The binder covers a mostly helical surface on an acetyltransferase (GNAT) family protein from Methanosarcina acetivorans, where nonpolar side chains lie among charged and polar ones. Every structure and change in binding described here comes from prediction, not measurement.

The target sequence is MIDMFPMEKGEEQETYELIVRVFHKYVAPVYSENGVARFLGMLSPEGLSEMNNGKNSFVIVARDQSKIIGMISVINDSHIALFFVSPRYQGKGIGKNILDEAIKNCLNRNPELSAVTVSSSPNSKSFYEEAGFEVIGNEINEEGLRFTPMRKLLRQ

The 76-residue minibinder starts as GKEEERELLLFLQKPARINLKQQLERIKRERERVKKEGGGVLTFEEIFYFLQQEVRVRRRFERKMKNLKRRLKELN

The two are predicted to dock like this:
């Protein structure tokens, strides 16, 4: 049974470690050393806490009993900033459920919201397309980070 | 396990060193931009501001490396 809740005080370190483990294993090998350093330099338990307590941002975690196995963070109440799922839990619809919970939270916080956006890694693009996101710009390669801007229109 | 954690802690060291260099270069570029916009000189307050930024970045790096080394030592 997978539970999804806003990240609570004290969960920052475990959430950070999930991100680093997944990043190290699946993302870092396809990025330049400079890109890896830039991403990891922006990531910290303190930064996750700040994001979760921010006026227009939040972090949702997914737990299998006591273990955090996925997370999503949103900034500007509309932009997916971080989204990581433990490999053992991929391919079971859990990623879609986490995304749907984040979008639901975006709408709860801003009922007039018309769209959510993401800067998709190359390997996540098809996941977002299947979830109803569309590409809205060319791939950007900045300082060793590659991403494609995408948007999902919300019908309300 | 212990071996996976050791591998991760070793992995994190090089990116931290590269990030230190990246942050120092960012500060250098901004300092040169401010100097150029100010007619080729920096004010005393601008000098202190950029020195403070360098100290802050180096302190953050030192704390990060100290924590990584401590955790590696605890695994032995």
């Amino acid at each position: 049974m997978i539970d999804m809740f806003p990240m609570e005080k004290g969960e920052e370190q475990e959430t950070y470690e999930l991100i680093v483990r997944v990043f190290h294993k699946y993302v870092a090998p396809v990025y330049s050393e400079n890109g890896v350093a830039r991403f990891l330099g922006m990531l910290s338990p303190e930064g996750l806490s700040e994001m979760n307590n921010g006026k227009n941002s939040f972090v949702i975690v997914a737990r299998d009993q006591s273990k955090i196995i996925g997370m999503i963070s949103v900034i500007n109440d509309s932009h997916i900033a971080l989204f990581f799922v433990s490999p053992r839990y991929q391919g079971k619809g859990i990623g879609k459920n986490i995304l749907d919970e984040a979008i639901k939270n975006c709408l709860n916080r801003n009922p007039e919201l018309s769209a959510v956006t993401v800067s998709s890694s190359p390997n996540s693009k098809s996941f977002y397309e299947e979830a109803g996101f569309e590409v809205i710009g060319n791939e950007i390669n900045e300082e060793g980070l590659r991403f494609t801007p995408m948007r999902k229109l919300l019908r309300q | 396990g212990k071996e996976e954690e050791r591998e991760l802690l070793l992995f994190l060291q090089k990116p931290a060193r590269i990030n230190l260099k990246q942050q120092l270069e960012r500060i250098k570029r901004e300092r040169e931009r401010v100097k150029k916009e100010g007619g080729g000189v920096l004010t005393f307050e601008e000098i202190f501001y950029f020195l403070q930024q360098e100290v802050r970045v180096r302190r953050r790096f030192e704390r990060k490396m100290k924590n990584l080394k401590r955790r590696l030592k605890e695994l032995n």

On the binder's first helix, Leu8, Phe11, Leu12 and Pro15 cover a stretch that includes the target's Val20, His24, Val36 and Leu40. Binder Lys14 and Arg71 form salt bridges with target Glu33 and Glu17, respectively. Each step adds mutations to the parent sequence, the best design so far, and is compared with it.

What happens with F11D/K14R/Q22I? The variant ranks far worse, with no reliable pose. Binder Phe11 lies against the target's His24, Ala28, Val36 and Leu40, a largely nonpolar patch where aspartate is probably costly to bury. Arginine keeps the charge at 14, while isoleucine cannot make Gln22's hydrogen bond to the target's Asn34 backbone.

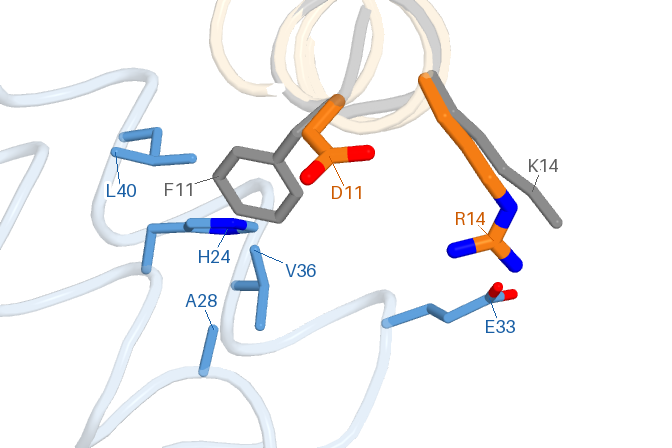
F11D/K14R laid onto the parent pose near target His24, Glu33, Val36 and Leu40, with old side chains gray, new ones orange and target residues blue. Throughout, dashed lines are the polar contacts of just the one model drawn; only those that persist from model to model count as bonds in the text.

How does E7D/I18L fare? It is expected to hurt. Binder position 7 gives up a faint touch on target His24. Leu18 adds target Asn34 to isoleucine's contacts with Glu33 and Ala37, but binder Phe11 loses Val36, perhaps the more valuable partner.

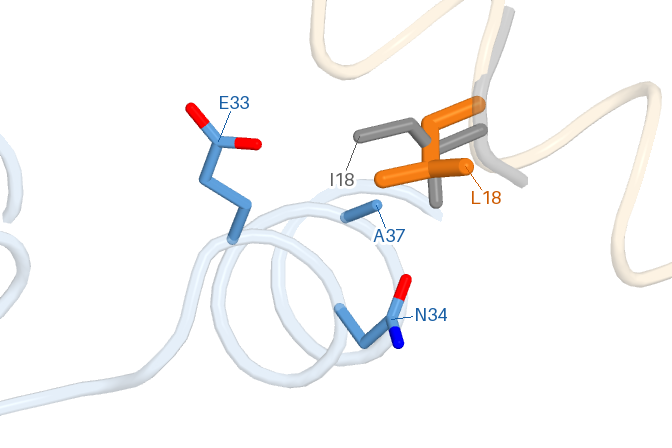
I18L beside target Glu33, Asn34 and Ala37.

And E7Y/L8I/I18V? This ranks much lower, and no dependable complex emerges. Tyrosine adds bulk at the interface's edge, valine shortens position 18, and isoleucine branches closer to the backbone than Leu8, which rests on target Arg21 and His24. Any of these could disturb the fit.

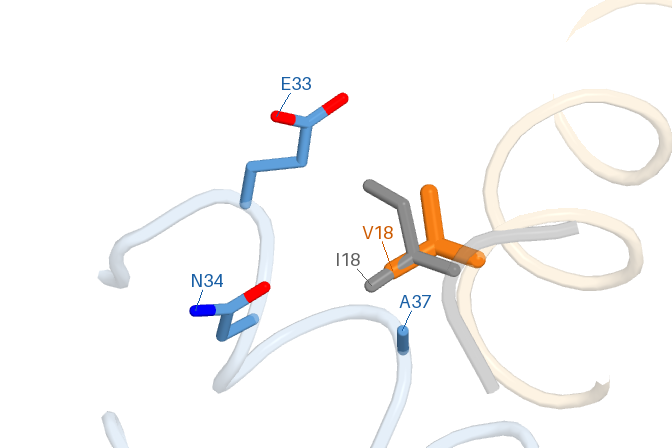
I18V near target Glu33, Asn34 and Ala37.

What does F11W/P15H do? It is predicted to be beneficial and becomes the parent sequence. Trp11 keeps phenylalanine's partners and also reaches target Phe23, suggesting room for a larger ring. His15 covers the target's Val36, Ala37 and Leu40 as proline did, while restoring a backbone NH that may steady the helix. Binder Glu5 gains a salt bridge to target Arg21, although binder Arg71 now sits near that same positive charge.

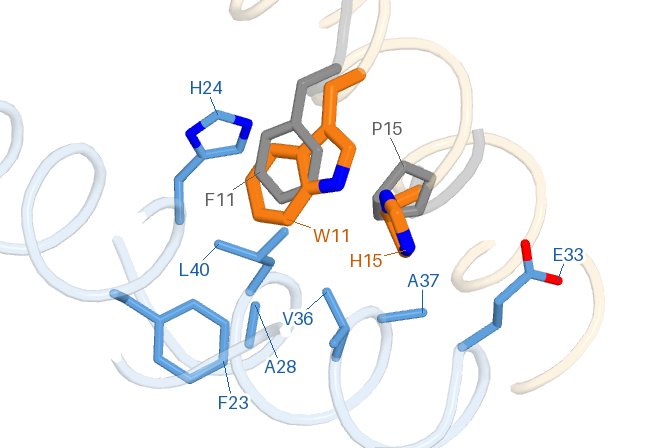
F11W/P15H with target Phe23, His24, Val36 and Leu40.

Where does N19K/R71H lead? It ranks far lower, without a trustworthy pose. Binder Asn19 hydrogen-bonds to the target's Ala37 backbone, which the longer lysine may not manage. Histidine, short and mostly neutral, is unlikely to preserve Arg71's salt bridge to target Glu17.

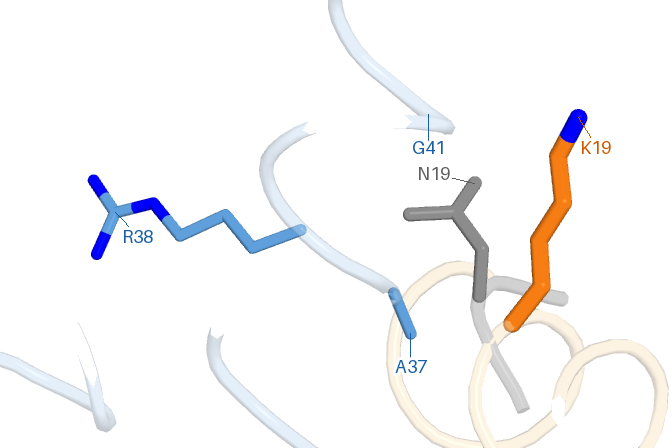
N19K near target Ala37, Arg38 and Gly41.

How about H15Y/I18L/Q22H? The combination is computed to be unfavorable. Tyr15 and Leu18 both add contact with target Glu33, and His22 bonds to target Asn34 in place of glutamine's bond to its backbone. Binder Asn19 stops resting against target Ala37, but the contacts offer no clear explanation.

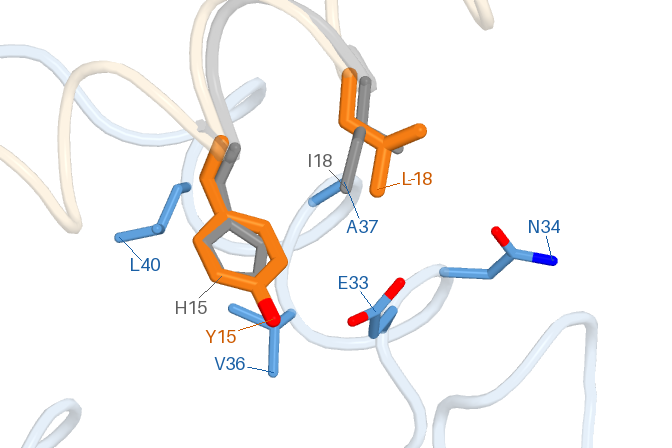
H15Y/I18L beside target Glu33, Val36, Ala37 and Leu40.

What comes of L8F/F48Y? It ranks better, and both mutations are carried forward. Phe8 retains the target's Arg21 and His24 and takes over Val20 from binder Leu12. Its broad ring plausibly covers this surface more fully. Position 48, on the second helix, has no lasting target contact, though an indirect contribution remains possible.

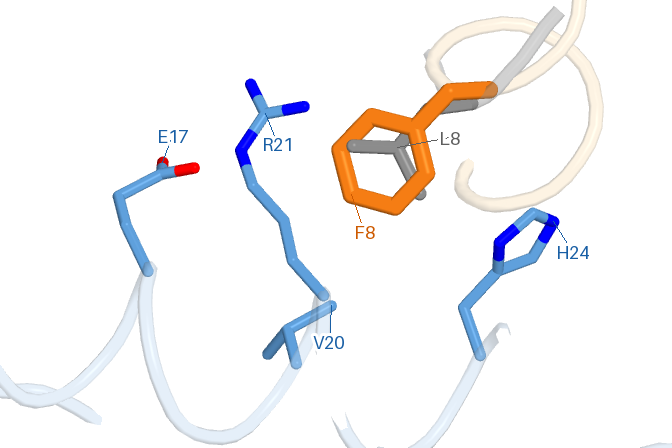
L8F with target Val20, Arg21 and His24.

What is the effect of E5V/K14P? It is expected to hurt badly, and the pose becomes uncertain. Neither replacement can form the binder's salt bridges, from Glu5 to target Arg21 and from Lys14 to target Glu33. Proline may also kink the contact helix.

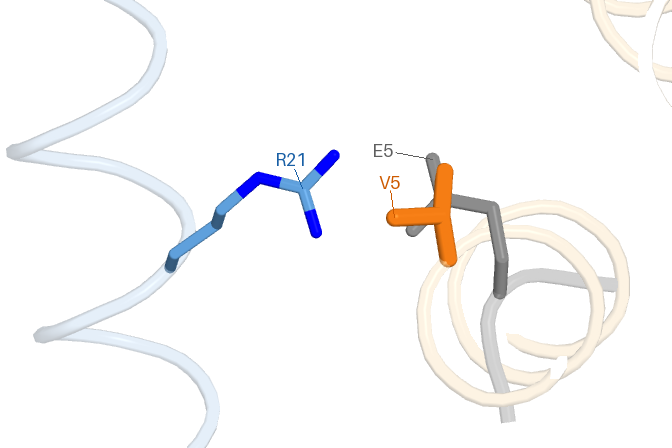
E5V laid onto the parent pose near target Arg21.

How does L12W/L51D/R58K compare? It ranks higher and is the new parent sequence. Binder Leu12 only grazes target Val20 and Leu40, whereas tryptophan lies against Tyr16, Glu17 and Val20. Binder Trp11 also picks up Val20. Filling this space is a likely explanation, since positions 51 and 58 make no stable target contact, but the three mutations are not tested separately.

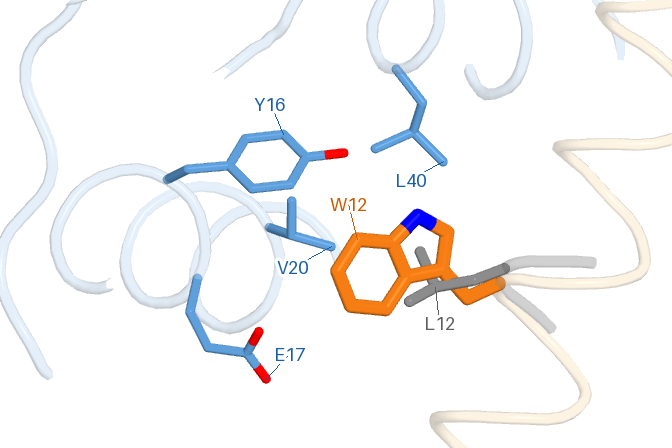
L12W among target Tyr16, Glu17, Val20 and Leu40.

What follows from I18W/R60Y/R71Y? The set is computed to be strongly unfavorable. Trp18 adds target Asn34. Tyr60 trades arginine's hydrogen bond to the target's Gly41 backbone for one to Tyr16, and Tyr71 replaces the Glu17 salt bridge with a hydrogen bond. Binder Trp11 loses target Val20 and Ala28, so the new rings may gain peripheral contacts at the center's expense.

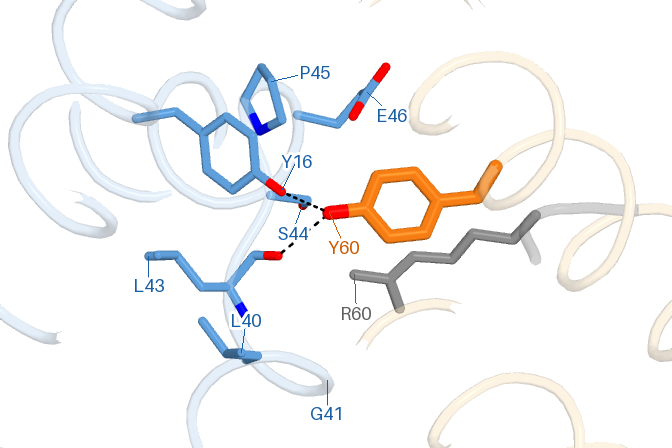
R60Y near target Tyr16, Gly41, Leu43 and Ser44.

What about N19Y/E30K/R59E? It is predicted to be roughly neutral, so the parent sequence stays. Tyr19 exchanges asparagine's backbone hydrogen bond for packing across target Ala37, Arg38 and Gly41, while binder Trp12 loses target Glu17. Gains and losses may cancel. Neither charge reversal makes steady contact with the target.

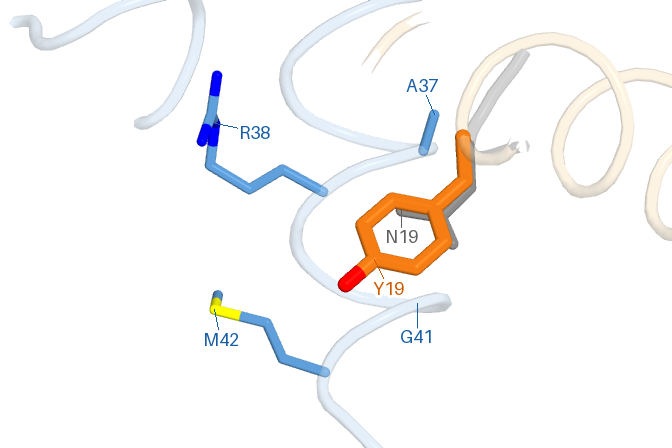
N19Y over target Ala37, Arg38 and Gly41.

How does the design respond to W12D/R60T? It ranks much worse. Asp12 hardly reaches the target, giving up tryptophan's cover of Tyr16, Glu17 and Val20. Thr60 lacks arginine's hydrogen bonds to the target backbone at Gly41 and Leu43, presumably because it is too short. A new bond from binder Lys64 to target Tyr16 evidently does not compensate.

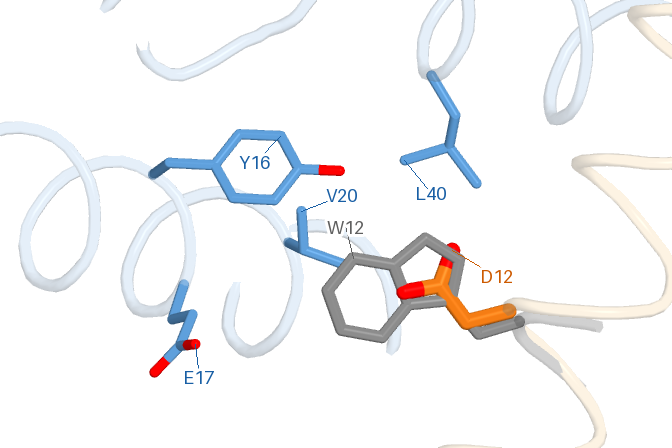
W12D beside target Tyr16, Glu17, Val20 and Leu40.

What does E5D/F8Q/I18V bring? It is predicted to be highly deleterious, leaving no credible pose. Polar glutamine replaces the binder ring covering target Val20, Arg21 and His24. The other mutations shorten side chains that reach target Arg21 and Ala37, so all three may contribute.

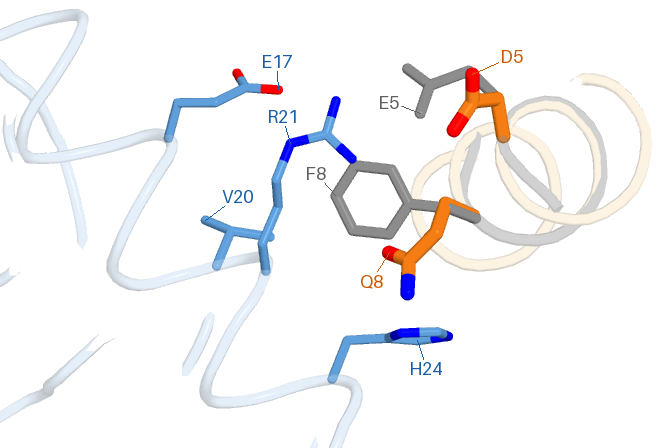
F8Q/E5D laid onto the parent pose near target Val20, Arg21 and His24.

And with F8Q/K14Y/R60Q? The variant ranks far lower, and its placement is unresolved. The shared F8Q suggests that glutamine suits this site poorly. However, the binder also loses the charge that pairs with target Glu33 and the arginine that bonds to the Gly41 and Leu43 backbone.

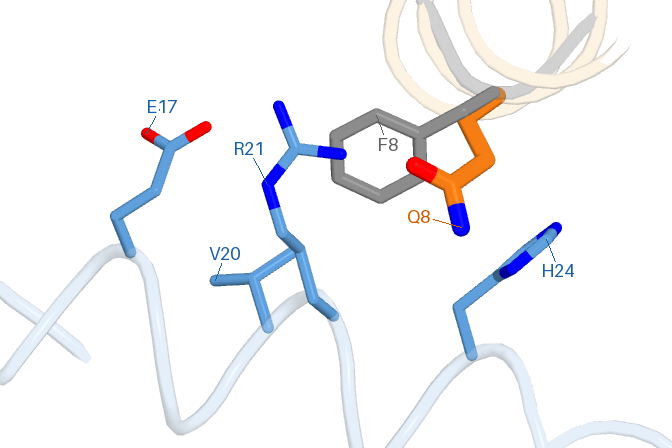
F8Q laid onto the parent pose by target Glu17, Val20, Arg21 and His24.

Where does E5D/F8L stand? It ranks worse. Leu8 keeps target Arg21 and His24 but misses Val20, and the shorter Asp5 loses the Arg21 salt bridge. Binder Trp11 and Trp12 also lose target Val20 and Glu17, respectively. Side-chain reach seems to matter here even when charge and nonpolar character are conserved.

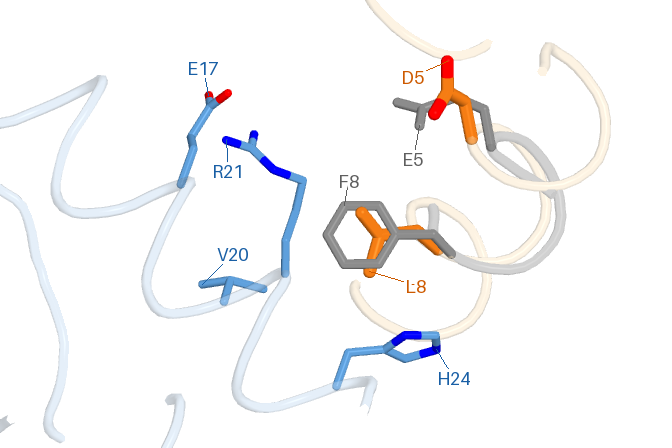
F8L/E5D with target Val20, Arg21 and His24.

What results from N19Y/F44P/R56H? It is expected to help, and all three join the parent sequence. Tyr19 again replaces asparagine's hydrogen bond with packing on target Ala37, Arg38 and Gly41. Binder Gln22 gains a bond to target Asn34, while Trp11 loses Val20. Positions 44 and 56 have no persistent target contact. Since N19Y also appears in a neutral step, its companions may matter in ways the contacts do not reveal.

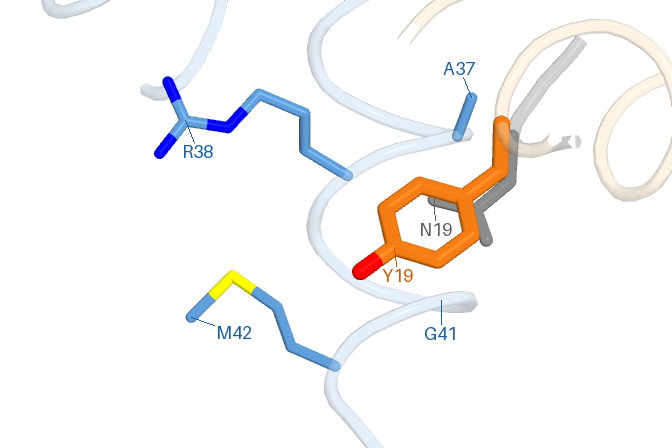
N19Y alongside target Ala37, Arg38, Gly41 and Met42.

How does E5Y/W11F turn out? It is computed to be very unfavorable, with no convincing pose. The binder gives up the charge facing target Arg21 and the larger ring that reaches Phe23. The starting design does dock with Phe11, so the smaller ring alone may not explain this.

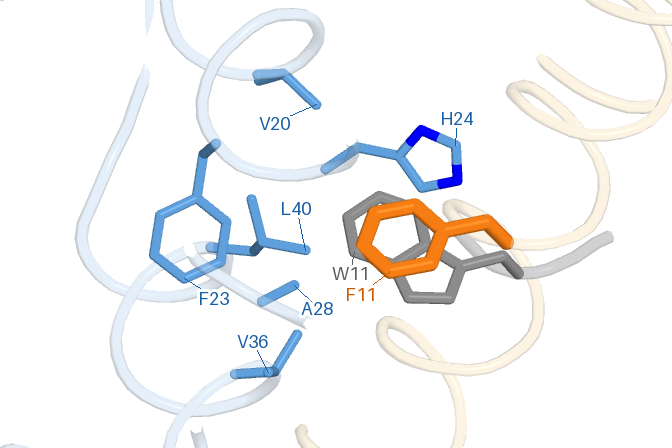
W11F near target Phe23, His24, Val36 and Leu40.

What happens with I18A/R71M? It ranks far worse. Ala18 only brushes target Ala37, where isoleucine packs firmly. Met71 touches target Glu17 but cannot form a salt bridge. Removing the positive charge near target Arg21 apparently fails to offset these losses.

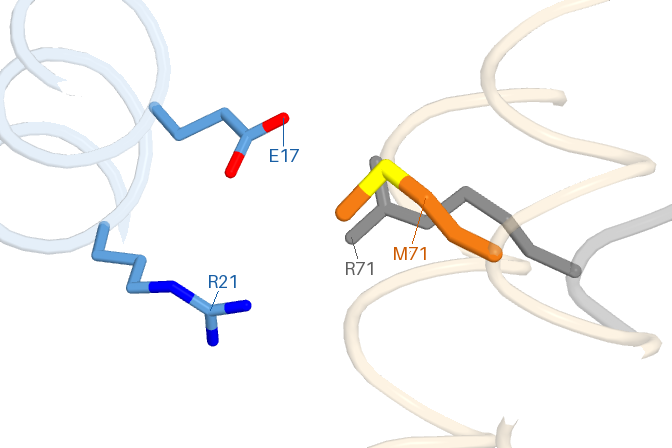
R71M beside target Glu17 and Arg21.

The best design overall comes from the N19Y/F44P/R56H step and carries L8F/F11W/L12W/P15H/N19Y/F44P/F48Y/L51D/R56H/R58K. It ranks far higher than the start, with a confidently predicted interface.

Its sequence is GKEEEREFLLWWQKHARIYLKQQLERIKRERERVKKEGGGVLTPEEIYYFDQQEVHVKRRFERKMKNLKRRLKELN

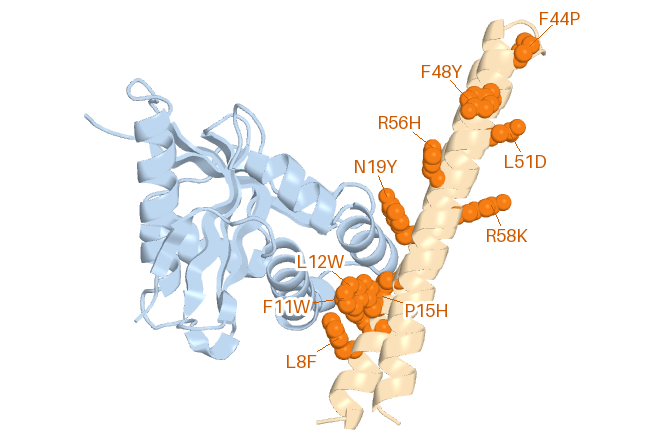
The final complex, with the target pale blue, the binder pale orange and side chains that differ from the start as orange spheres.

What does this target want from a binder? The predictions favor large aromatics on the first helix: Phe8 over the target's Val20, Arg21 and His24, Trp11 in the patch from Phe23 to Leu40, and Trp12 against Tyr16 and Val20. Binder His15 and Ile18 continue the packing around target Ala37, where either Tyr19 or Asn19 is workable.

Around this core, they favor long polar side chains: binder Glu5, Lys14 and Arg71 paired with target Arg21, Glu33 and Glu17, respectively, Gln22 bonding to target Asn34, and Arg60 reaching the target's Gly41 backbone. They disfavor small or polar residues at binder positions 8, 11 and 12, proline at 14, replacing Ile18 or Arg60, and removing the salt bridges. Because every step combines mutations, each single-position preference remains an inference.